The target is the carboxypeptidase regulatory-like domain-containing protein from Planctomycetes bacterium Pan216.

Target sequence: MKGLARRRVVGLLLLGLALPACGELMQPSTYPVSGTVTYNGDPLREGVITFHPDNGRAAYGRIKNGHIVDVTTFREGDGALPGHHRVVIEASTEDPNDPFNSFSMLPIEYASPGTSGLEAELTSARGNTLSFELTDREQ

Starting nanobody, numbered sequentially along the chain: EVQLVESGGGLVQAGGSLRLSCAASGSIFSTYTAGWYRQAPGKQRVVVASIRIFGDTTYSNSVKGRFTISRDNAKNTVYLQMNSLKPEDTAVYYCWLKYLVSPPYWGQGTQVTVSS

The predicted pose of the binder on its target:
């Protein structure tokens, strides 16, 4: 093989430079997350869900009519990091005159990563569709 | 453990402006509601402004139209832009972060003094 084979090998330098360093500086890849949430068998009408990875930035999303939507980590709707997450779900009312005076519509244990018992394994391969069935009792 | 560091307080003439910053360390800031309280000498601590995780803002009537709360999740920072300052705005300003229904984390406060 002539000098063309050595010139093609030089192209390998471009591949190595473009991929790994840029990912860390510009943001890690995130992947869409969707799913459903029920409470005592009924779709959870409104709520907040957060995804706490073992490493990296947490994600947050809305629950509307039992559906997980708008899961965001860095840029609106971009999803969550892959890997294991502890999951928190809250549905609360708030006093419009006092943001610290709120009442949870769910067992309070669901509102902390240490007590929720909710987990998700998120992947890079394809859609992450989750199902959370909440009850009046912890699992 | 979340630690909060306020900055940007000081002495300013009435009609002037200040920008307060509250930087959070070691936390996942984007999942918190953030806000500001203030306490004038001899008074109770009162709400100033808040910004929820989805960006919704609230303001007390006394500051509405003059103050703007904002957040920068990339910098783990919440800001309070204070314009058209009045002597009545003189207070210690505290930032706070609240994760859902959990008790809030409080900053140590930064003094704002508005001279007439």
């Amino acid at each position: 093989m002539k000098g063309l084979a050595r010139r093609r090998v030089v192209g390998l330098l471009l591949l190595g430079l473009a991929l790994p360093a840029c990912g860390e500086l510009m943001q890690p890849s995130t992947y869409p997350v969707s799913g459903t949430v029920t409470y005592n068998g009924d779709p959870l009408r409104e709520g907040v869900i957060t995804f706490h990875p073992d490493n990296g930035r947490a994600a947050y999303g809305r629950i509307k009519n039992g559906h997980i939507v708008d899961v965001t980590t860095f840029r609106e709707g971009d999803g969550a990091l892959p890997g294991h997450h502890r999951v928190v779900i809250e549905a609360s009312t708030e006093d419009p005159n006092d943001p610290f005076n709120s009442f949870s519509m769910l067992p309070i244990e669901y509102a902390s990563p240490g007590t929720s018992g909710l987990e998700a394994e998120l992947t890079s391969a394809r859609g992450n569709t989750l199902s959370f069935e909440l009850t009046d009792r912890e699992q | 453990e979340v630690q909060l560091v306020e900055s940007g307080g000081g002495l300013v003439q009435a009609g002037g402006s200040l920008r307060l910053s509250c930087a959070a360390s070691g936390s996942i800031f984007s999942t918190y509601t953030a806000g500001w309280y203030r306490q004038a000498p001899g008074k109770q601590r009162v709400v100033v402004a808040s910004i929820r995780i989805f960006g919704d803002t609230t303001y007390s009537n006394s500051v509405k139209g003059r103050f703007t709360i904002s957040r920068d999740n990339a910098k783990n920072t919440v800001y309070l832009q204070m314009n058209s300052l009045k002597p009545e705005d003189t207070a210690v300003y505290y930032c706070w972060l609240k994760y859902l229904v959990s008790p809030p984390y409080w900053g140590q406060g930064t003094q704002v003094t508005v001279s007439s």

All structures and binding effects described here were computed, not measured.

The first mutant carried Leu100→Val in the binder's CDR3, where leucine rested against the target's Val88 and Glu90. In predicted binding, it matched the starting nanobody, which remained the working design. Valine kept Glu90 and traded Val88 for the target's Ala111, while binder Tyr99 stopped packing against target His52. These exchanges apparently balanced out.

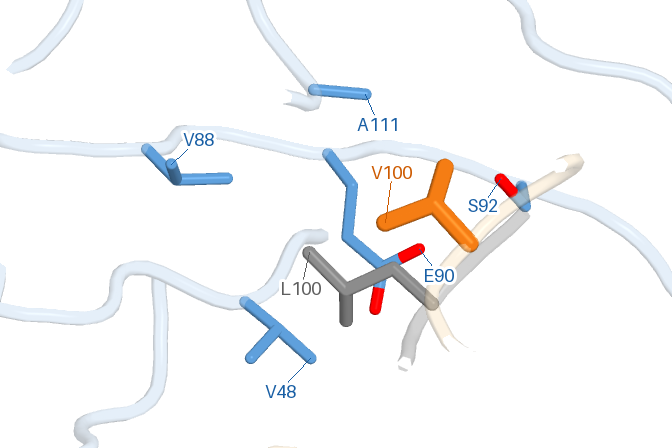
Leu100→Val, with the old side chain in gray, the new one in orange, and target residues including Val88, Glu90 and Ala111 in blue. Each close-up shows one of several predicted models, with close polar atoms joined by dashes; the text counts only contacts that most of the models share.

Ile28→Asn changed a CDR1 residue that touched the target's Ala58. Swapped into the working design, it boosted predicted binding and was kept. Asparagine formed a hydrogen bond to the target's His52, suggesting that a polar partner suited this spot better than a hydrophobic one.

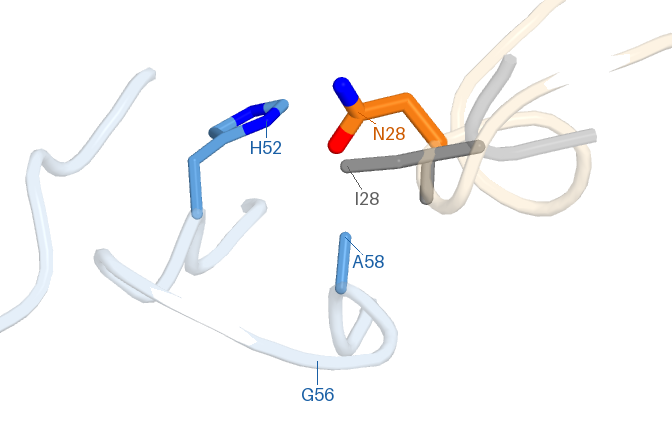
Ile28→Asn beside target His52, Gly56 and Ala58.

Thr31→Ile altered a CDR1 residue lying against the target's Thr50 and His52. For this mutant, modelled binding persisted about unchanged, and threonine stayed. Isoleucine contacted target Thr50, Ala58 and Tyr60, and binder Asn28 switched its hydrogen bond from His52 to the Ala58 backbone. Binder Ser27 lost its bonds to the target backbone, perhaps offsetting the added packing.

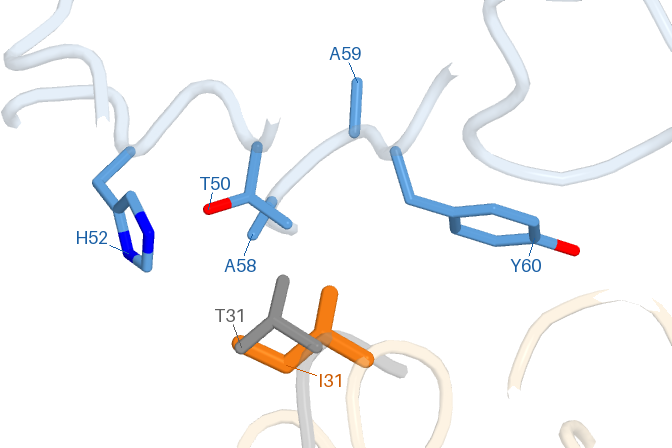
Thr31→Ile with target Thr50, His52, Ala58 and Tyr60.

In CDR2, Ile53→Leu reshaped a side chain that leaned on the target's Tyr60. This form was predicted to grip about as tightly and was not adopted. Leucine met the same ring, so the exact branching of the hydrophobic side chain seemed to matter little.

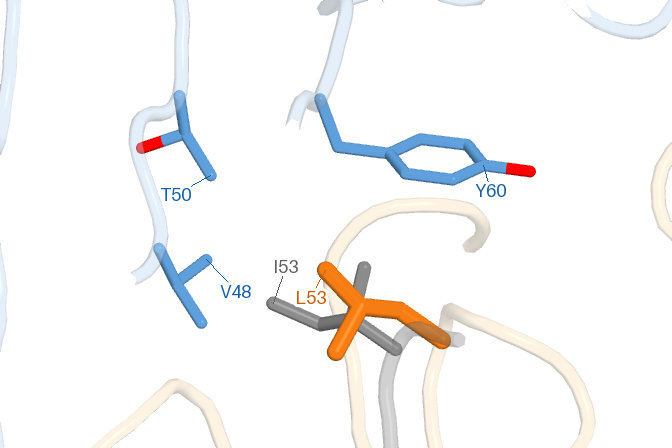
Ile53→Leu near target Val48, Thr50 and Tyr60.

Ile53→Asn put an amide at that same contact with target Tyr60. The prediction pointed to a large affinity loss. Asparagine left Tyr60 and only grazed the target's Val48, and binder Ser27 lost its hydrogen bonds to the target backbone. A short polar group probably could not replace hydrocarbon against the ring.

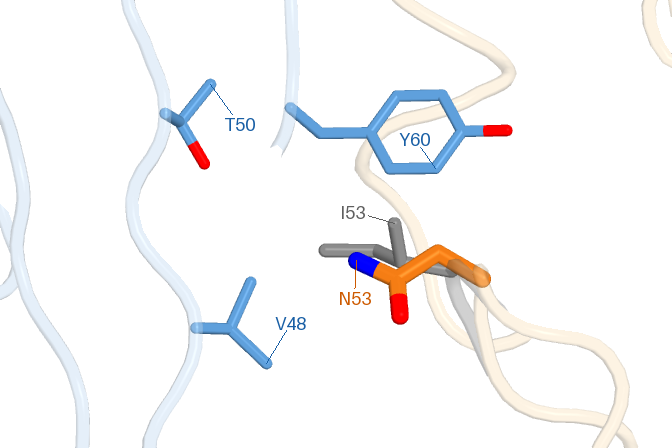
Ile53→Asn near target Val48, Thr50 and Tyr60.

Ser30→Met lengthened a CDR1 residue that also touched the target's Tyr60. Computed binding was impaired. Methionine spread across target Arg57, Ala58 and Tyr60, but the bond from binder Asn28 to target His52 disappeared. The extra bulk may have cost more in polar bonding than it returned in packing.

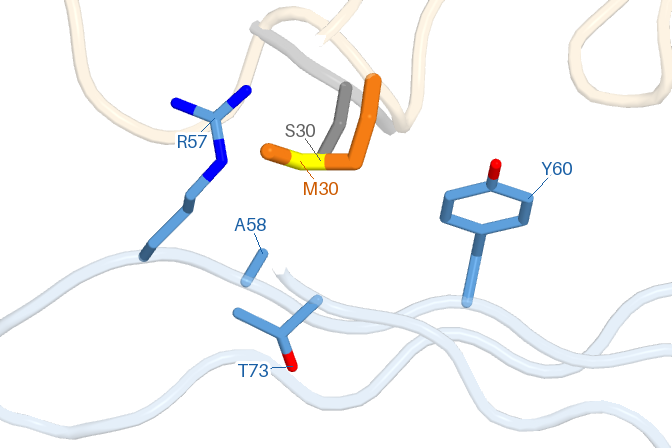
Ser30→Met with target Arg57, Ala58, Tyr60 and Thr73.

The next mutant combined Asn28→Ser, Ser30→Asp and Phe54→Asp. Asn28 had bonded to target His52, Ser30 had touched target Tyr60, and Phe54 in CDR2 had covered target Val48, Tyr60, Gly61 and Arg62. In the prediction, the set fell far short of the working design. No bound arrangement could be modelled reliably, so contacts could not explain the result, nor could any one mutation be blamed.

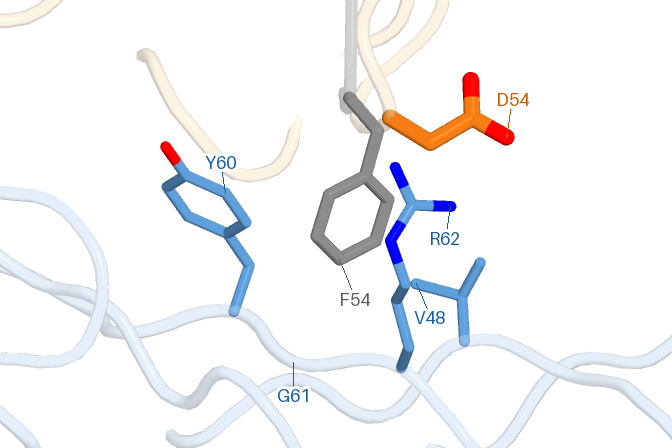
Phe54→Asp, with the mutant laid onto the earlier design's pose beside target Val48, Tyr60, Gly61 and Arg62.

Phe54→Pro changed only the residue covering that patch of target Val48 and Tyr60 through Arg62. Introduced into the working design, it sharply weakened predicted binding. Proline retained just Tyr60, and binder Ser27 and Asn28 lost their hydrogen bonds to the target. Its small ring probably covered too little surface, and its constrained backbone may have disturbed the loop.

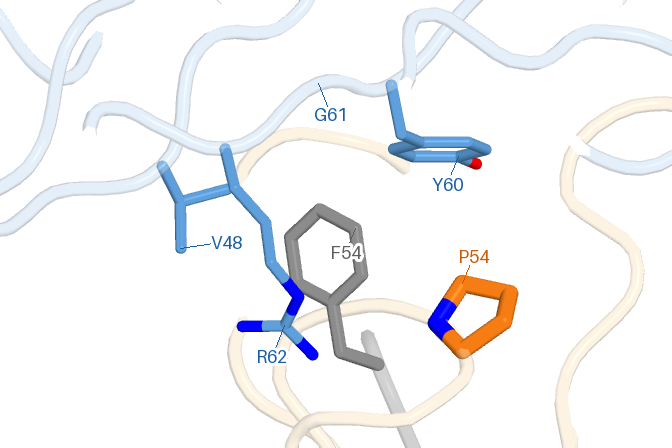
Phe54→Pro with target Val48, Tyr60, Gly61 and Arg62.

Arg52→Asn replaced a CDR2 residue that formed a salt bridge with the target's Glu94. Binding was expected to deteriorate. Asparagine made no lasting target contact, and new CDR3 contacts with target Glu90 and Ser104 did not compensate. It likely lacked both the reach and the charge to engage Glu94.

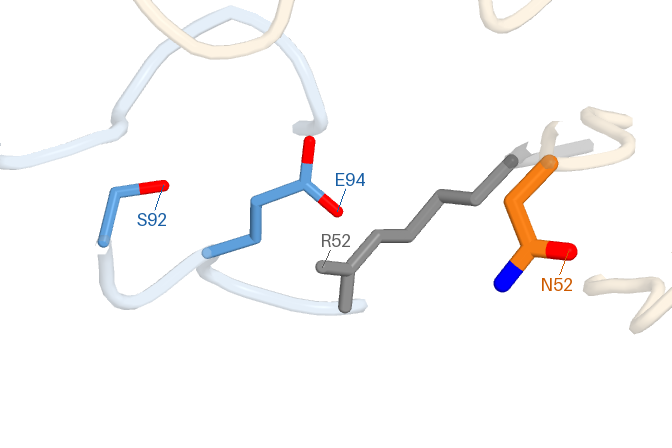
Arg52→Asn near target Ser92 and Glu94.

Ile53→Arg returned to the isoleucine on target Tyr60. This form was modelled to hold the target far less tightly. Arginine nevertheless lay against target Val48 and Tyr60 and hydrogen-bonded to Thr50, although binder Ser27 lost its backbone bond to target Ala58. Partly burying a charge on this uncharged patch may have outweighed the new contacts.

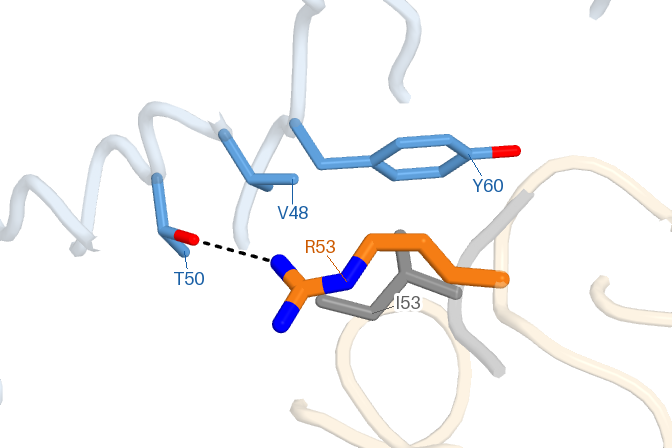
Ile53→Arg with target Val48, Thr50 and Tyr60.

Ser27→Trp enlarged a CDR1 residue that hydrogen-bonded to the backbone of target Gly56 and Ala58. The prediction signalled an affinity gain, and the mutation joined Asn28 in the working design. Tryptophan gave up the Gly56 bond but lay across target Gly56 and Arg57, keeping the backbone bond to Ala58. Binder Val101 also gained a backbone bond to target Glu90. The broad indole ring plausibly supplied packing that serine could not.

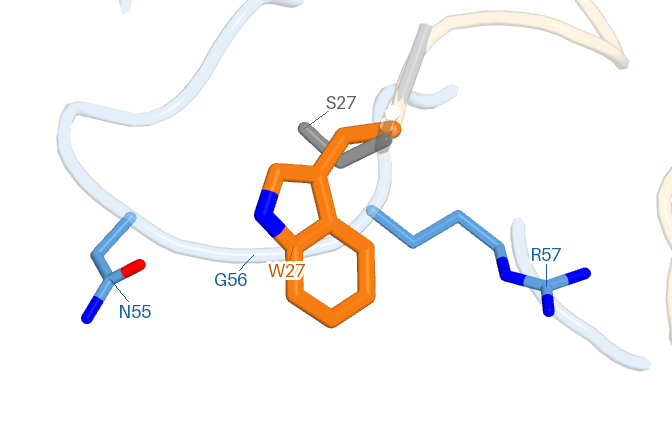
Ser27→Trp beside target Asn55, Gly56 and Arg57.

Arg52→Lys exchanged the binder's salt-bridge partner for target Glu94. Predicted binding was essentially preserved, and arginine stayed. Lysine made the same bridge, though binder Val101 lost its bond to target Glu90. Together with the asparagine result, this suggested that a long, positive side chain was what counted.

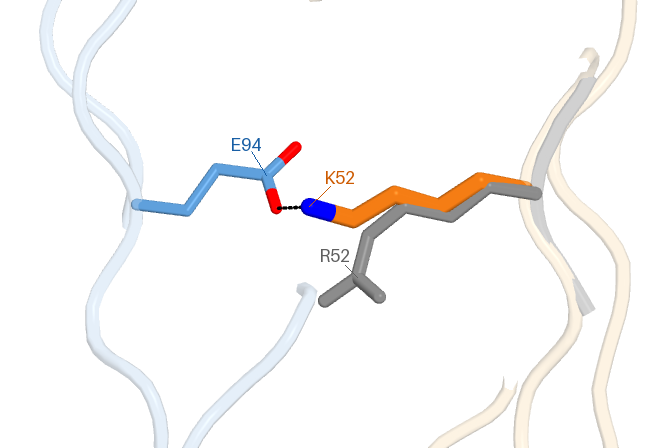
Arg52→Lys with target Glu94.

In CDR3, Lys98→Arg changed a residue resting on the target's Phe100. It underperformed the working design in computed binding. Arginine kept that contact and added hydrogen bonds to the backbone of target Pro99 and Phe100, while binder Val101 lost its bond to target Glu90. The same loss had been tolerated with Arg52→Lys, so the contacts offered no clear explanation.

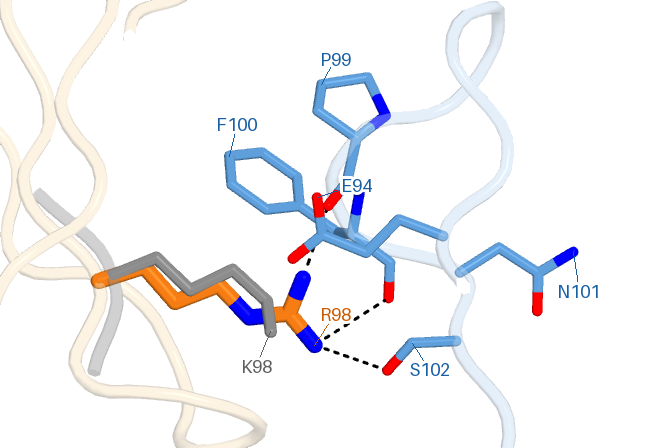
Lys98→Arg near target Pro99, Phe100 and Ser102.

Pro104→Lys altered another CDR3 residue against target Phe100. Placed in the working design, it reduced predicted binding. Lysine found no stable partner, and binder Arg52, Trp96 and Tyr99 lost, respectively, the salt bridge to target Glu94, packing with Pro99 and the hydrogen bond to Thr50. Proline may have helped shape the loop as well as meeting the aromatic ring.

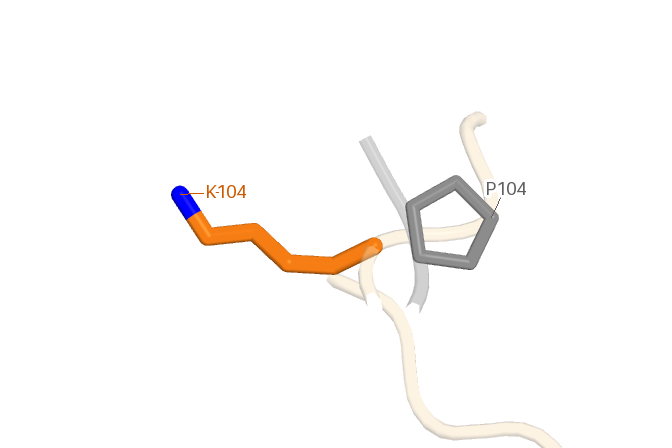
Pro104→Lys, with the old binder laid onto the new pose and no target residue close enough to be drawn.

Thr31→Ile, Tyr99→Phe and Leu100→Met came together. Thr31 had touched target Thr50, and Leu100 target Glu90, while Tyr99 in CDR3 had hydrogen-bonded to target Thr50 and His52 and packed against them and Val88. For this mutant, predicted binding improved, and all three mutations were kept.

The binder shifted on the target. Ile31 now met target Val48 and Tyr60, Phe99 met target Val48 and Glu90, and Met100 extended over target Gly47, Val48 and Glu90 through Ser92. Binder Trp27 traded target Gly56 and Ala58 for Tyr60 and Thr73, and binder Asn28 lost its bond to His52. Removing the tyrosine hydroxyl may have freed the binder to gather hydrophobic side chains around Val48. No single mutation could be credited, and Thr31→Ile alone had been neutral in an earlier working design.

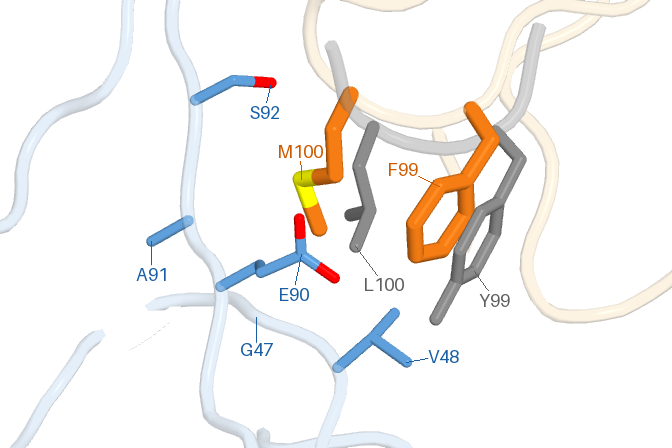
Leu100→Met and Tyr99→Phe, with the old binder laid onto the new pose beside target Gly47, Val48, Glu90, Ala91 and Ser92.

Phe54→Tyr added a hydroxyl to the CDR2 ring, which now sat against target Glu46, Arg62, Ile63, Lys64 and Val69. This form was predicted to grip less tightly and was set aside. Tyrosine lost Val69, and binder Ile53 lost its backbone hydrogen bond to target Arg62. The hydroxyl may have kept the ring from seating as closely.

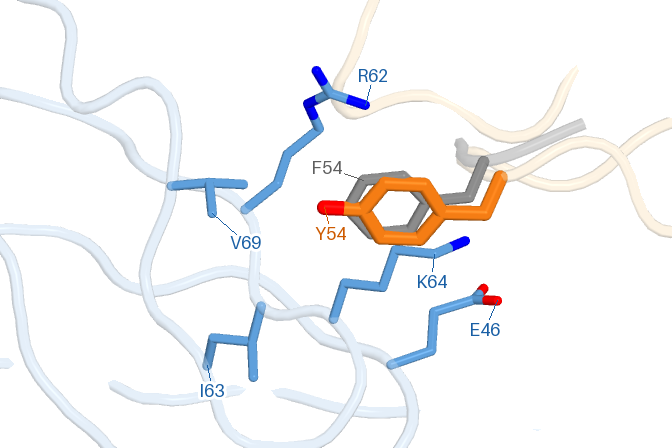
Phe54→Tyr with target Glu46, Arg62, Ile63, Lys64 and Val69.

The best design overall carried Ser27→Trp, Ile28→Asn, Thr31→Ile, Tyr99→Phe and Leu100→Met. It was predicted to bind far better than the starting nanobody, with a confidently modelled interface.

Final sequence: EVQLVESGGGLVQAGGSLRLSCAASGWNFSIYTAGWYRQAPGKQRVVVASIRIFGDTTYSNSVKGRFTISRDNAKNTVYLQMNSLKPEDTAVYYCWLKFMVSPPYWGQGTQVTVSS

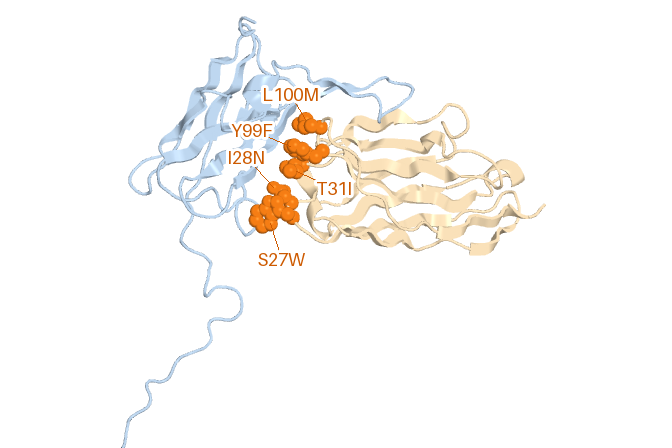
The whole final complex, with the target in pale blue, the binder in pale orange and the side chains that differ from the start as orange spheres.

Against this target, the predictions favored hydrophobic cover around its Val48 and Tyr60, supplied by binder Trp27 and the jointly introduced Ile31, Phe99 and Met100. In CDR2, they favored a long positive side chain at 52 for target Glu94, an aliphatic one at 53, and phenylalanine at 54. Positions 52 and 53 were tested only before the binder shifted, and the benefit of Asn28 also dated from that earlier pose. The target's Pro99 and Phe100 formed another packing site, enclosed by binder Tyr37, Val47, Trp96, Lys98, Pro104 and Trp106. Of these, only Lys98 and Pro104 were varied, and the originals were preferred.

The predictions argued against asparagine at binder position 52, asparagine or arginine at 53, proline or tyrosine at 54, methionine at 30, arginine at 98 and lysine at 104, as well as the combination of Ser28, Asp30 and Asp54. Added hydrogen bonds alone were a poor guide: the favored design paired well-fitted nonpolar surfaces with a positive charge within reach of the target's Glu46 and Glu94.